Nanobody substitutions against a cytoplasmic protein from Actinomycetes

The target was a cytoplasmic protein from Actinomycetes, or possibly one domain of it: MLEYTDAPGDRTTEHEHPDSVMVTLSSFRRRLHAGDAYRDVDLPTGLARWLPAQRHSGENIGDTASHALFVELKDGGPARPDEARLGPE

The starting nanobody, numbered sequentially along its chain: QVQLQESGGGLVQAGGSLRLSCVASGRISSSNVFVWFRQAPGKERKFVAAILRKITFYAESVKGRFTISRDNAKNTVHLQMNSLKPEDTAVYYCHSVSGHDLKAYWGKGTQVTVSS

The two are predicted to dock like this:
């Protein structure tokens, strides 16, 4: 289980991570980059979100710190609901 | 499907201690994350402490003063709060997340008031 925090205006470099569950510890707004495209998301406190294994970068575009826990999923984890598998982001 | 009930709040003088409890009922496993949040009047809910199995995390403002623990036999999570300050005054909420179904649950909250 990993803890992530940043400040408004912070940007991560592109990196890879395994399948994980994010649990938000604060409310924050992020810009998620995919090549030249981006998608802005609002993340309320106490949200659970499945994150598929992927290579990505992101930016804190809100007025508050990003703060979240990442719980990495092991091989052979349980089947996931289709709803939790959020699109081709 | 999961219910969370907090207890142990109250009024205490600065420098005092309180121990909060969160009793979970329903479908709970060792893979559930438990989180304490707090909310002062007119403020956002803020993270206090989290536990998954034996791994713990704390907000910087409470490190060394607060201890989160879990009693699996009783499906209970505790927050031991020592060296309390007026800034710790808030409603404290128990929160749980299951990695299986990605559902999150909230308790009703318990008031903690620290007087100077």
């Amino acid at each position: 289980m990993l803890e992530y925090t940043d400040a408004p205006g912070d940007r991560t470099t592109e990196h890879e991570h395994p399948d994980s569950v994010m649990v938000t510890l604060s409310s924050f707004r992020r810009r998620l980059h995919a090549g030249d495209a981006y998608r802005d998301v609002d993340l309320p406190t106490g949200l659970a979100r499945w994150l598929p294994a992927q290579r990505h970068s992101g930016e804190n575009i809100g007025d508050t710190a990003s703060h979240a826990l990442f719980v990495e999923l092991k091989d052979g984890g349980p089947a996931r609901p289709d709803e939790a598998r959020l699109g081709p982001e | 499907q999961v219910q969370l009930q907090e207890s142990g709040g109250g009024l205490v003088q600065a420098g005092g201690s309180l121990r909060l409890s969160c009793v979970a009922s329903g479908r709970i496993s060792s893979s559930n994350v438990f989180v304490w949040f707090r909310q002062a009047p007119g403020k956002e809910r803020k993270f206090v402490a989290a536990i998954l199995r034996k791994i713990t995390f704390y907000a910087e403002s409470v490190k060394g003063r607060f201890t989160i623990s879990r009693d699996n036999a009783k499906n209970t999570v505790h927050l031991q709060m020592n060296s309390l300050k007026p800034e710790d005054t808030a409603v404290y909420y128990c929160h749980s997340v299951s990695g299986h179904d990605l559902k999150a649950y909230w308790g009703k909250g318990t008031q903690v008031t620290v007087s100077s």

All structures and binding effects described here were predicted by computation, not measured in a laboratory.

The first trial put V33T in the binder's CDR1 and H100E in its CDR3, and the predicted hold on the target was neither tighter nor looser. Neither the starting design nor the variant could be placed reliably on the target, so the added hydroxyl and carboxylate had no identifiable partners. The starting design remained the reference, the best design so far and the basis for the next trial.

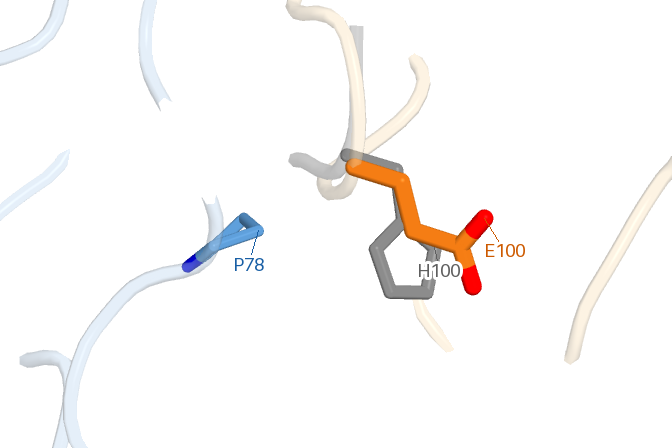
Binder substitution H100E near target P78, with the old side chain gray, the new one orange and the target's residues blue. Throughout, dashed lines are the polar contacts of just the one model drawn; the discussion ignores those that don't recur across predictions.

L52I in CDR2 and V97I in CDR3 probably left the binder binding about as tightly as before. Both kept an aliphatic side chain, moving a branch in one case and adding a carbon in the other. The binding mode stayed unresolved, and neither was kept.

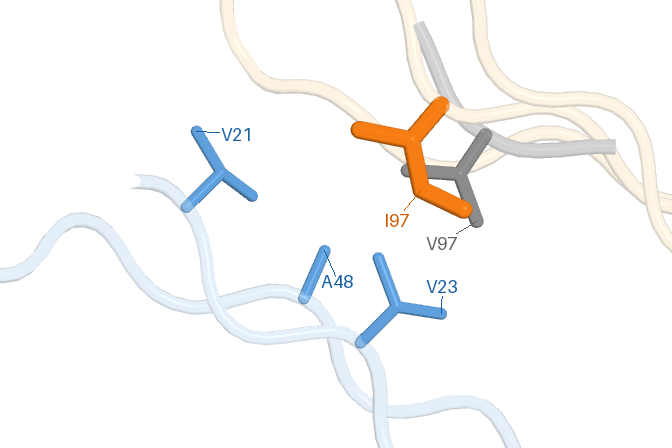
Binder substitution V97I beside target V21, V23 and A48.

Combining V33R, L52I and L102Y gave a predicted loss of affinity. The set brought a positive charge into CDR1 and an aromatic ring into CDR3, but with no dependable placement on either side of the comparison, contacts could not explain the loss.

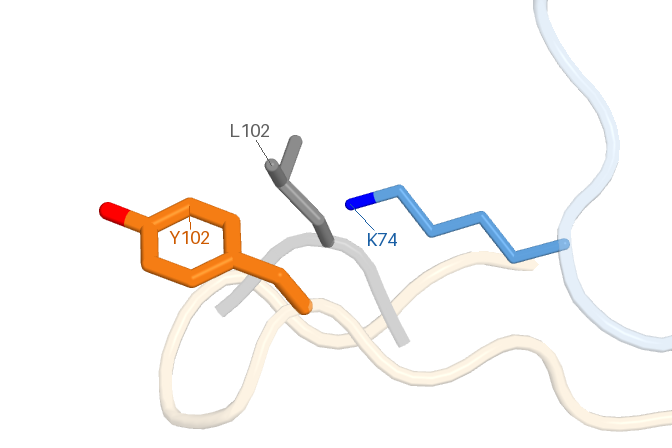
Binder substitution L102Y near target K74, with the old binder laid onto the new pose.

When F57Y was tried alone in CDR2, modelled binding held steady. The substitution added only a hydroxyl to the ring, and the binder's position on the target remained uncertain.

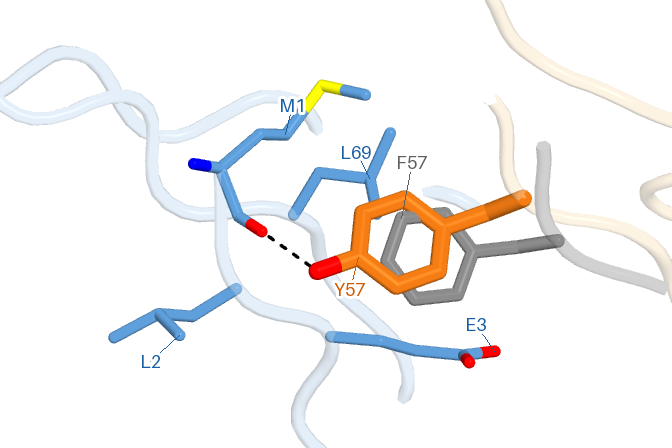
Binder substitution F57Y beside target M1, L2, E3 and L69.

The variant carrying V33L, L52M and V97Y showed essentially unchanged predicted binding. Larger or more flexible side chains across the three loops still produced no well-defined complex, so the trial said little about the room available at any of these positions.

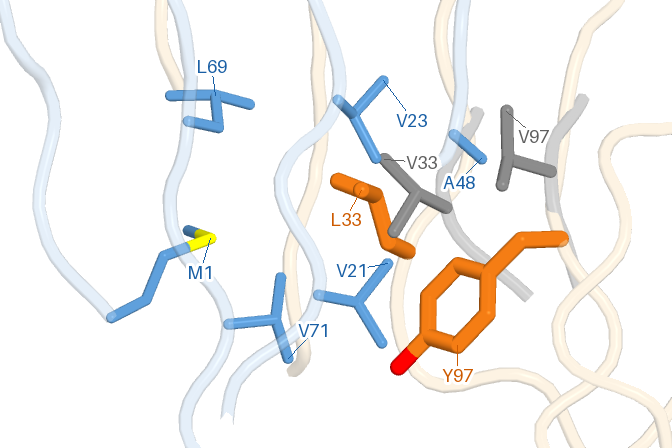
Binder substitutions V97Y and V33L among target M1, V21, V23, A48, L69 and V71.

With I55V and F57T in CDR2 and V97R in CDR3, the computed hold on the target was looser. Two hydrophobic side chains shrank and a third became charged, but no reliable contacts were available to say which mattered. The starting design was still the reference.

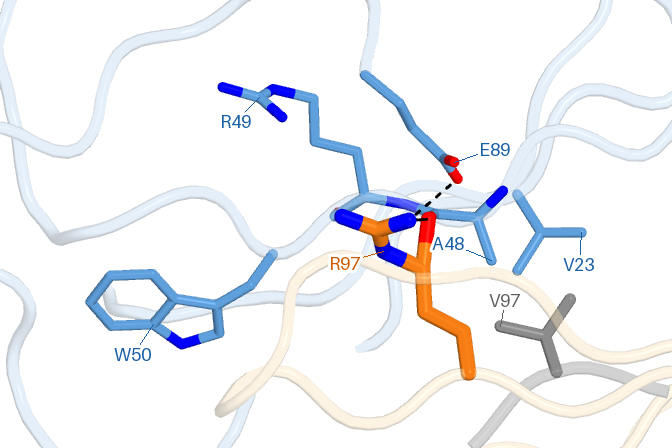
Binder substitution V97R near target V23, A48, R49, W50 and E89.

A104M, a single substitution in CDR3, probably left the binder binding more tightly. Where the alanine design had no settled position, this one did, with M104 lying against target L47 and A48. Methionine's long, flexible, nonpolar side chain plausibly reached a hydrophobic stretch of strand that a methyl group could not, helping to anchor the loop. This variant became the reference.

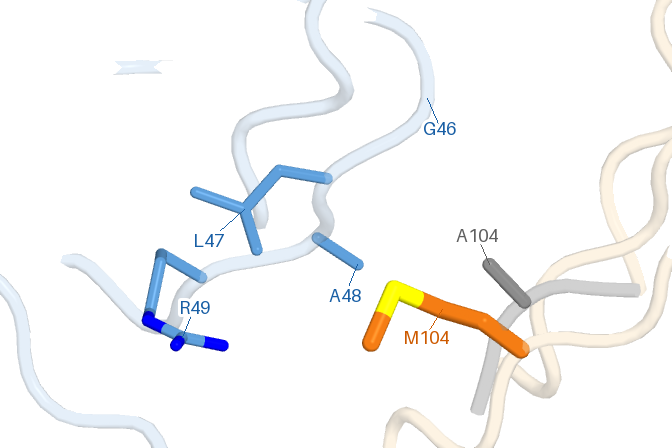
Binder substitution A104M beside target G46, L47, A48 and R49.

V97F brought a large predicted loss of affinity. In the reference, binder V97 nestled against V23 and A48 on the target's strands, whereas the phenylalanine variant could no longer be placed reliably. The site was nonpolar, so size and shape were the likely trouble. Tyrosine had made no evident difference here earlier, but in a design with no defined fit to disturb.

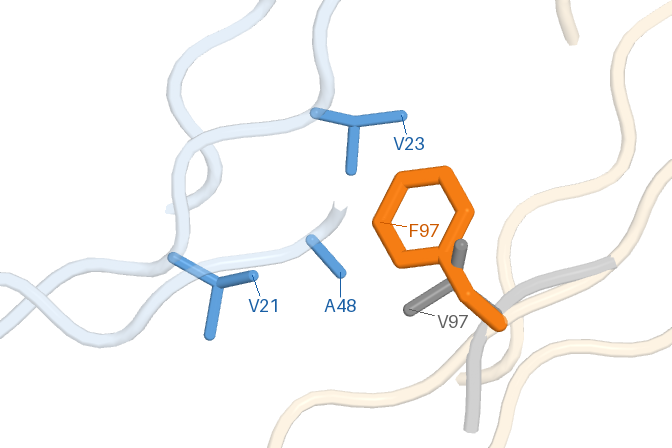
Binder substitution V97F beside target V21, V23 and A48, with the variant laid onto the earlier design's pose.

When F57Y, V97K and L102W were tried together, modelled binding dropped sharply. Binder F57 had rested on target M1, E3 and L69, and L102 on target V21, R49, W50, P78 and A84, but the variant had no clear binding mode. A charge at the nonpolar site of binder V97, or a bulky indole where leucine already had close neighbors, could each have been responsible.

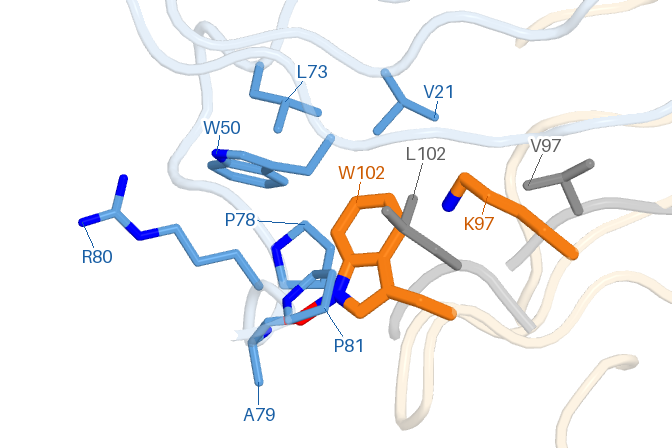
Binder substitutions L102W and V97K near target V21, W50, L73, P78 and R80.

The variant with V35Y in CDR1 and V97M and H100F in CDR3 showed greatly reduced predicted binding. Binder V35 had only grazed target L25, and H100 had brushed target P78 and A79. All three replacements were larger, and the complex became ill-defined. Crowding was a reasonable inference, though it could not be pinned on one position.

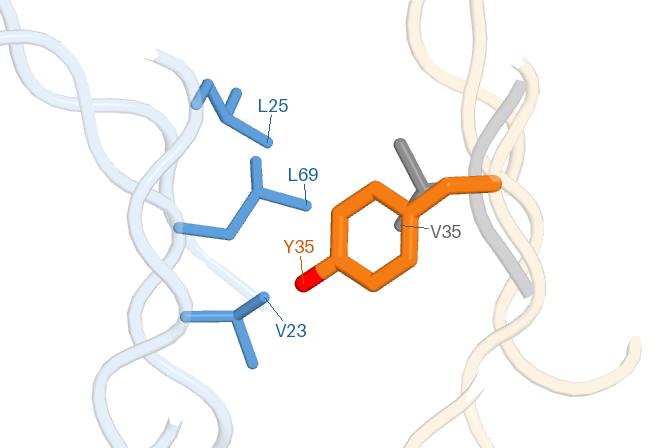
Binder substitution V35Y near target V23, L25 and L69, with the variant laid onto the earlier design's pose.

Pairing F57Y with H100F loosened the computed hold on the target. Although binder V97 was left intact, the placement again became uncertain. The histidine had made only glancing contact with the target, so the contacts offered no clear explanation, and the A104M design stayed the reference.

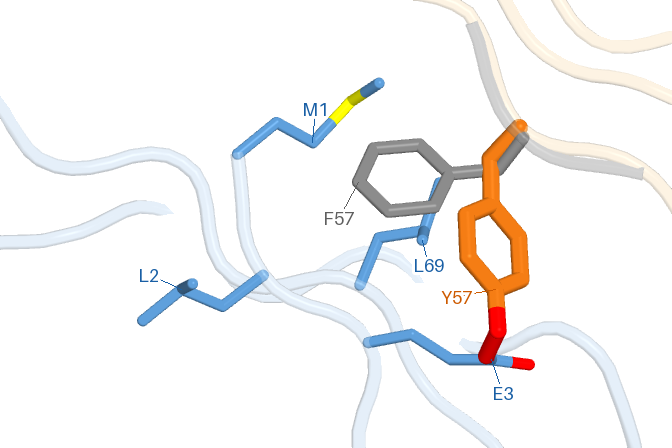
Binder substitution F57Y beside target M1, L2, E3 and L69.

V35I, L52I and F57Y together probably left binding about as tight as in the reference. Binder I35 made fuller contact with target L25 than valine had, and I52 kept leucine's contacts with target M1 and V71. Binder Y57 retained the contacts of phenylalanine and added a hydrogen bond to the backbone of target M1. These additions brought no net benefit and were not kept. Tyrosine could evidently be accommodated, which cast suspicion on H100F in the preceding trial.

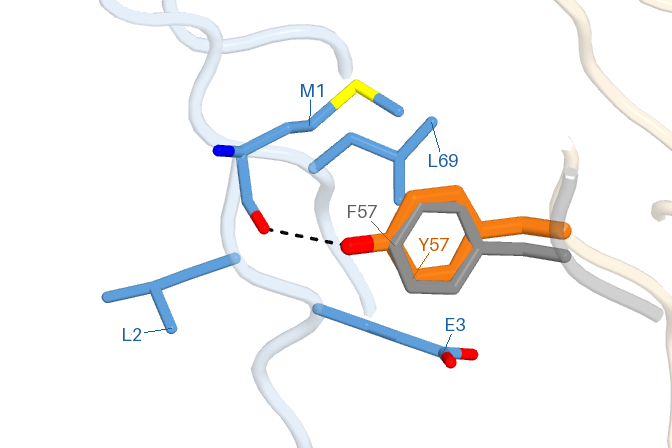
Binder substitution F57Y beside target M1, L2, E3 and L69.

G99R with L102P, both in CDR3, left predicted affinity roughly at parity. Binder G99 had scarcely reached target L73, while R99 formed a salt bridge with target D19 and lay against target W50. Binder P102 kept no lasting contact in place of leucine's broad set. The binder also shifted: its F37 traded target L25 and T45 for V23 and L47, its F47 left target H67, and its V33 met target V21. Gains and losses may have cancelled, and the reference stood.

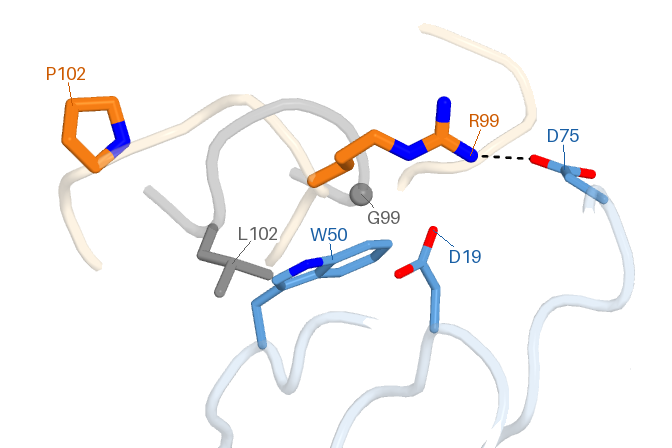
Binder substitutions L102P and G99R near target D19, W50 and D75, with the old binder laid onto the new pose.

With L52I, H100F and K103D, modelled binding dropped. Binder K103 had sat close to the like charge of target R80, so an aspartate might have been expected to help, but the variant had no trustworthy placement in which to judge that. L52I had been tolerated in other company, whereas every variant containing H100F had fared worse, implicating it without isolating it.

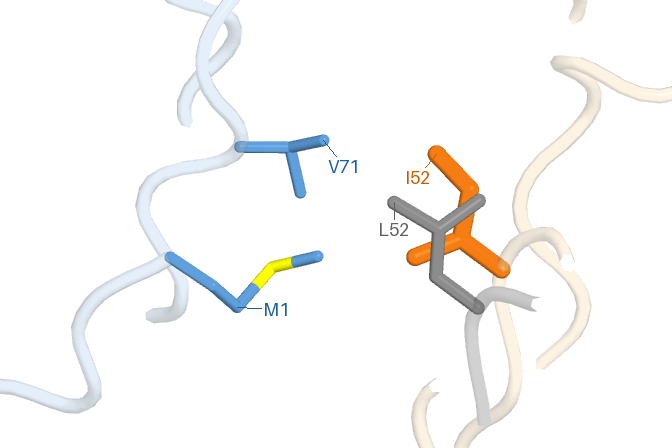
Binder substitution L52I beside target M1 and V71.

The variant with A50P and F57I, both in CDR2, showed reduced predicted binding. Binder A50 had made slight contact with target L69, which the F57 ring also touched, and the variant lost its defined position. Proline restricts the backbone and removes an amide hydrogen, which may have distorted the base of the loop, but this trial could not separate the two substitutions.

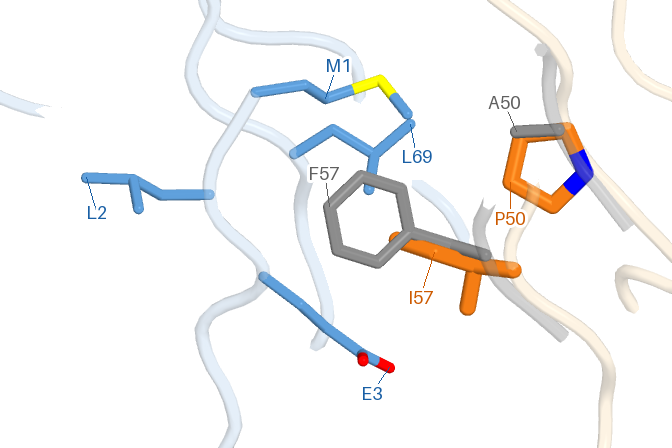
Binder substitutions F57I and A50P near target M1, L2, E3 and L69.

F57I combined with G99I made the computed hold on the target much tighter. Binder I57 kept contact with target M1 and E3 but gave up L69. Binder I99 packed against target V71, where glycine had managed only a faint contact with target L73. Supplying a branched nonpolar side chain beside that strand was a plausible source of the gain, though neither substitution was tested alone. The result also made proline the likelier problem in the preceding trial. Both isoleucines joined M104 in the new reference.

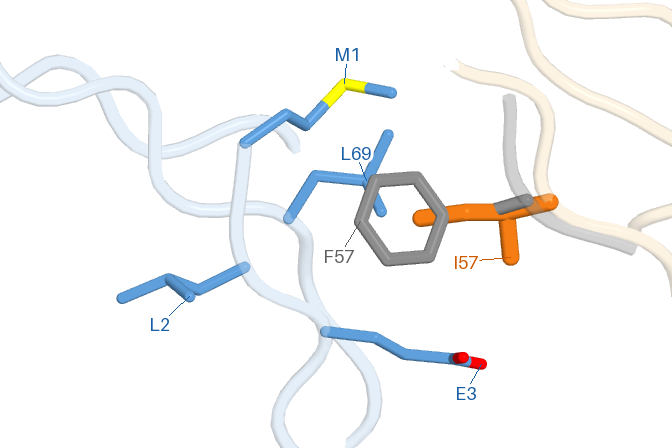
Binder substitution F57I beside target M1, L2, E3 and L69.

V33L, I55T and H100R together probably tightened binding further. Binder V33 had only skimmed target L69 and V71, whereas L33 sat against target M1, V23 and L69, and binder I99 gained contact with target V21. Binder T55 touched target M1 as isoleucine had, and R100 lightly met target P78 where histidine had lightly met R80. Better filling of the nonpolar surface by leucine seemed the likeliest contribution, although V33L had been part of a neutral trial before the binder had a defined position. All three were carried into the reference.

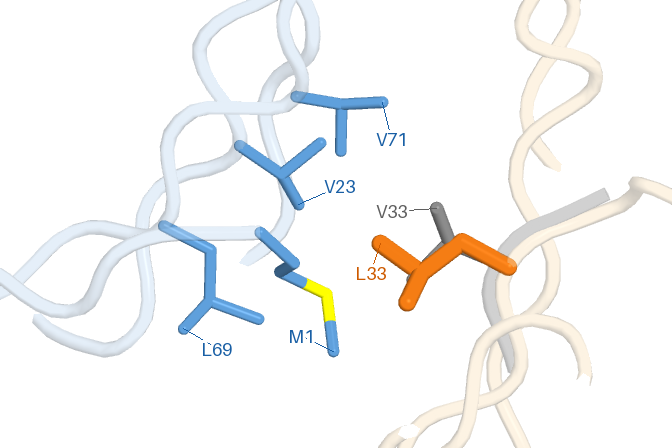
Binder substitution V33L among target M1, V23, L69 and V71.

L52G with V97A gave a predicted loss of affinity. Binder L52 had packed against target M1 and V71, but glycine retained only a trace of contact with M1. Binder A97 barely reached target V23 and A48, which valine had covered. Binder W106 gained a contact with target T45, but this apparently did not make up for the hydrophobic surface removed, and neither substitution was kept.

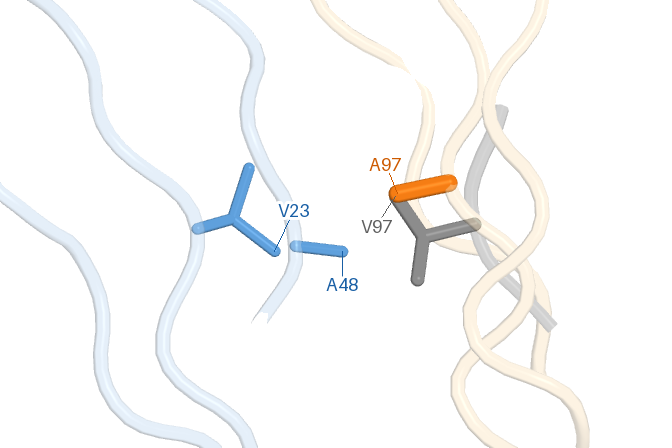
Binder substitution V97A beside target V23 and A48.

The best design carried V33L, I55T, F57I, G99I, H100R and A104M. It was predicted to bind far better than the starting design, with moderate confidence in its modelled interface.

Its sequence was: QVQLQESGGGLVQAGGSLRLSCVASGRISSSNLFVWFRQAPGKERKFVAAILRKTTIYAESVKGRFTISRDNAKNTVHLQMNSLKPEDTAVYYCHSVSIRDLKMYWGKGTQVTVSS

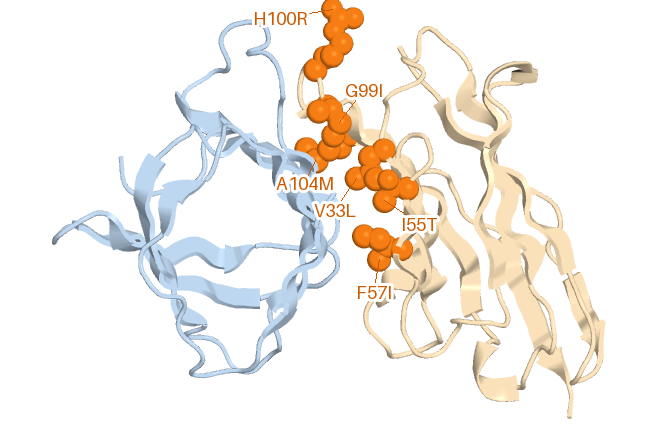
The whole final complex, with the target pale blue, the binder pale orange and the side chains that differ from the start shown as orange spheres.

Taken together, the predictions favored nonpolar side chains of well-matched size against the target's strands. In the binder's CDR3, that meant methionine at 104 against target L47 and A48, the only gain traced to a single substitution, and valine at 97 against target V23 and A48. It also meant isoleucine at 99 against target V21 and V71, and leucine at 102 against target V21, R49, W50 and A84. Around target M1, the favored binder residues were L33, L52, T55 and I57. The binder's framework completed the interface, with F37 and F47 on target L25 and W106 on target G46, whose backbone also formed a hydrogen bond with binder H95.

The predictions weighed most clearly against an aromatic ring at binder position 97 once the binding mode was established. Less directly, since these came in combinations, they disfavored long or charged residues at 97, trimming 52 and 97 together, phenylalanine at 100, proline at 50, and bulky rings at 35 or 102. Variants that added a hydrogen bond or a salt bridge brought no net predicted gain, while those that improved all added aliphatic contact with the target.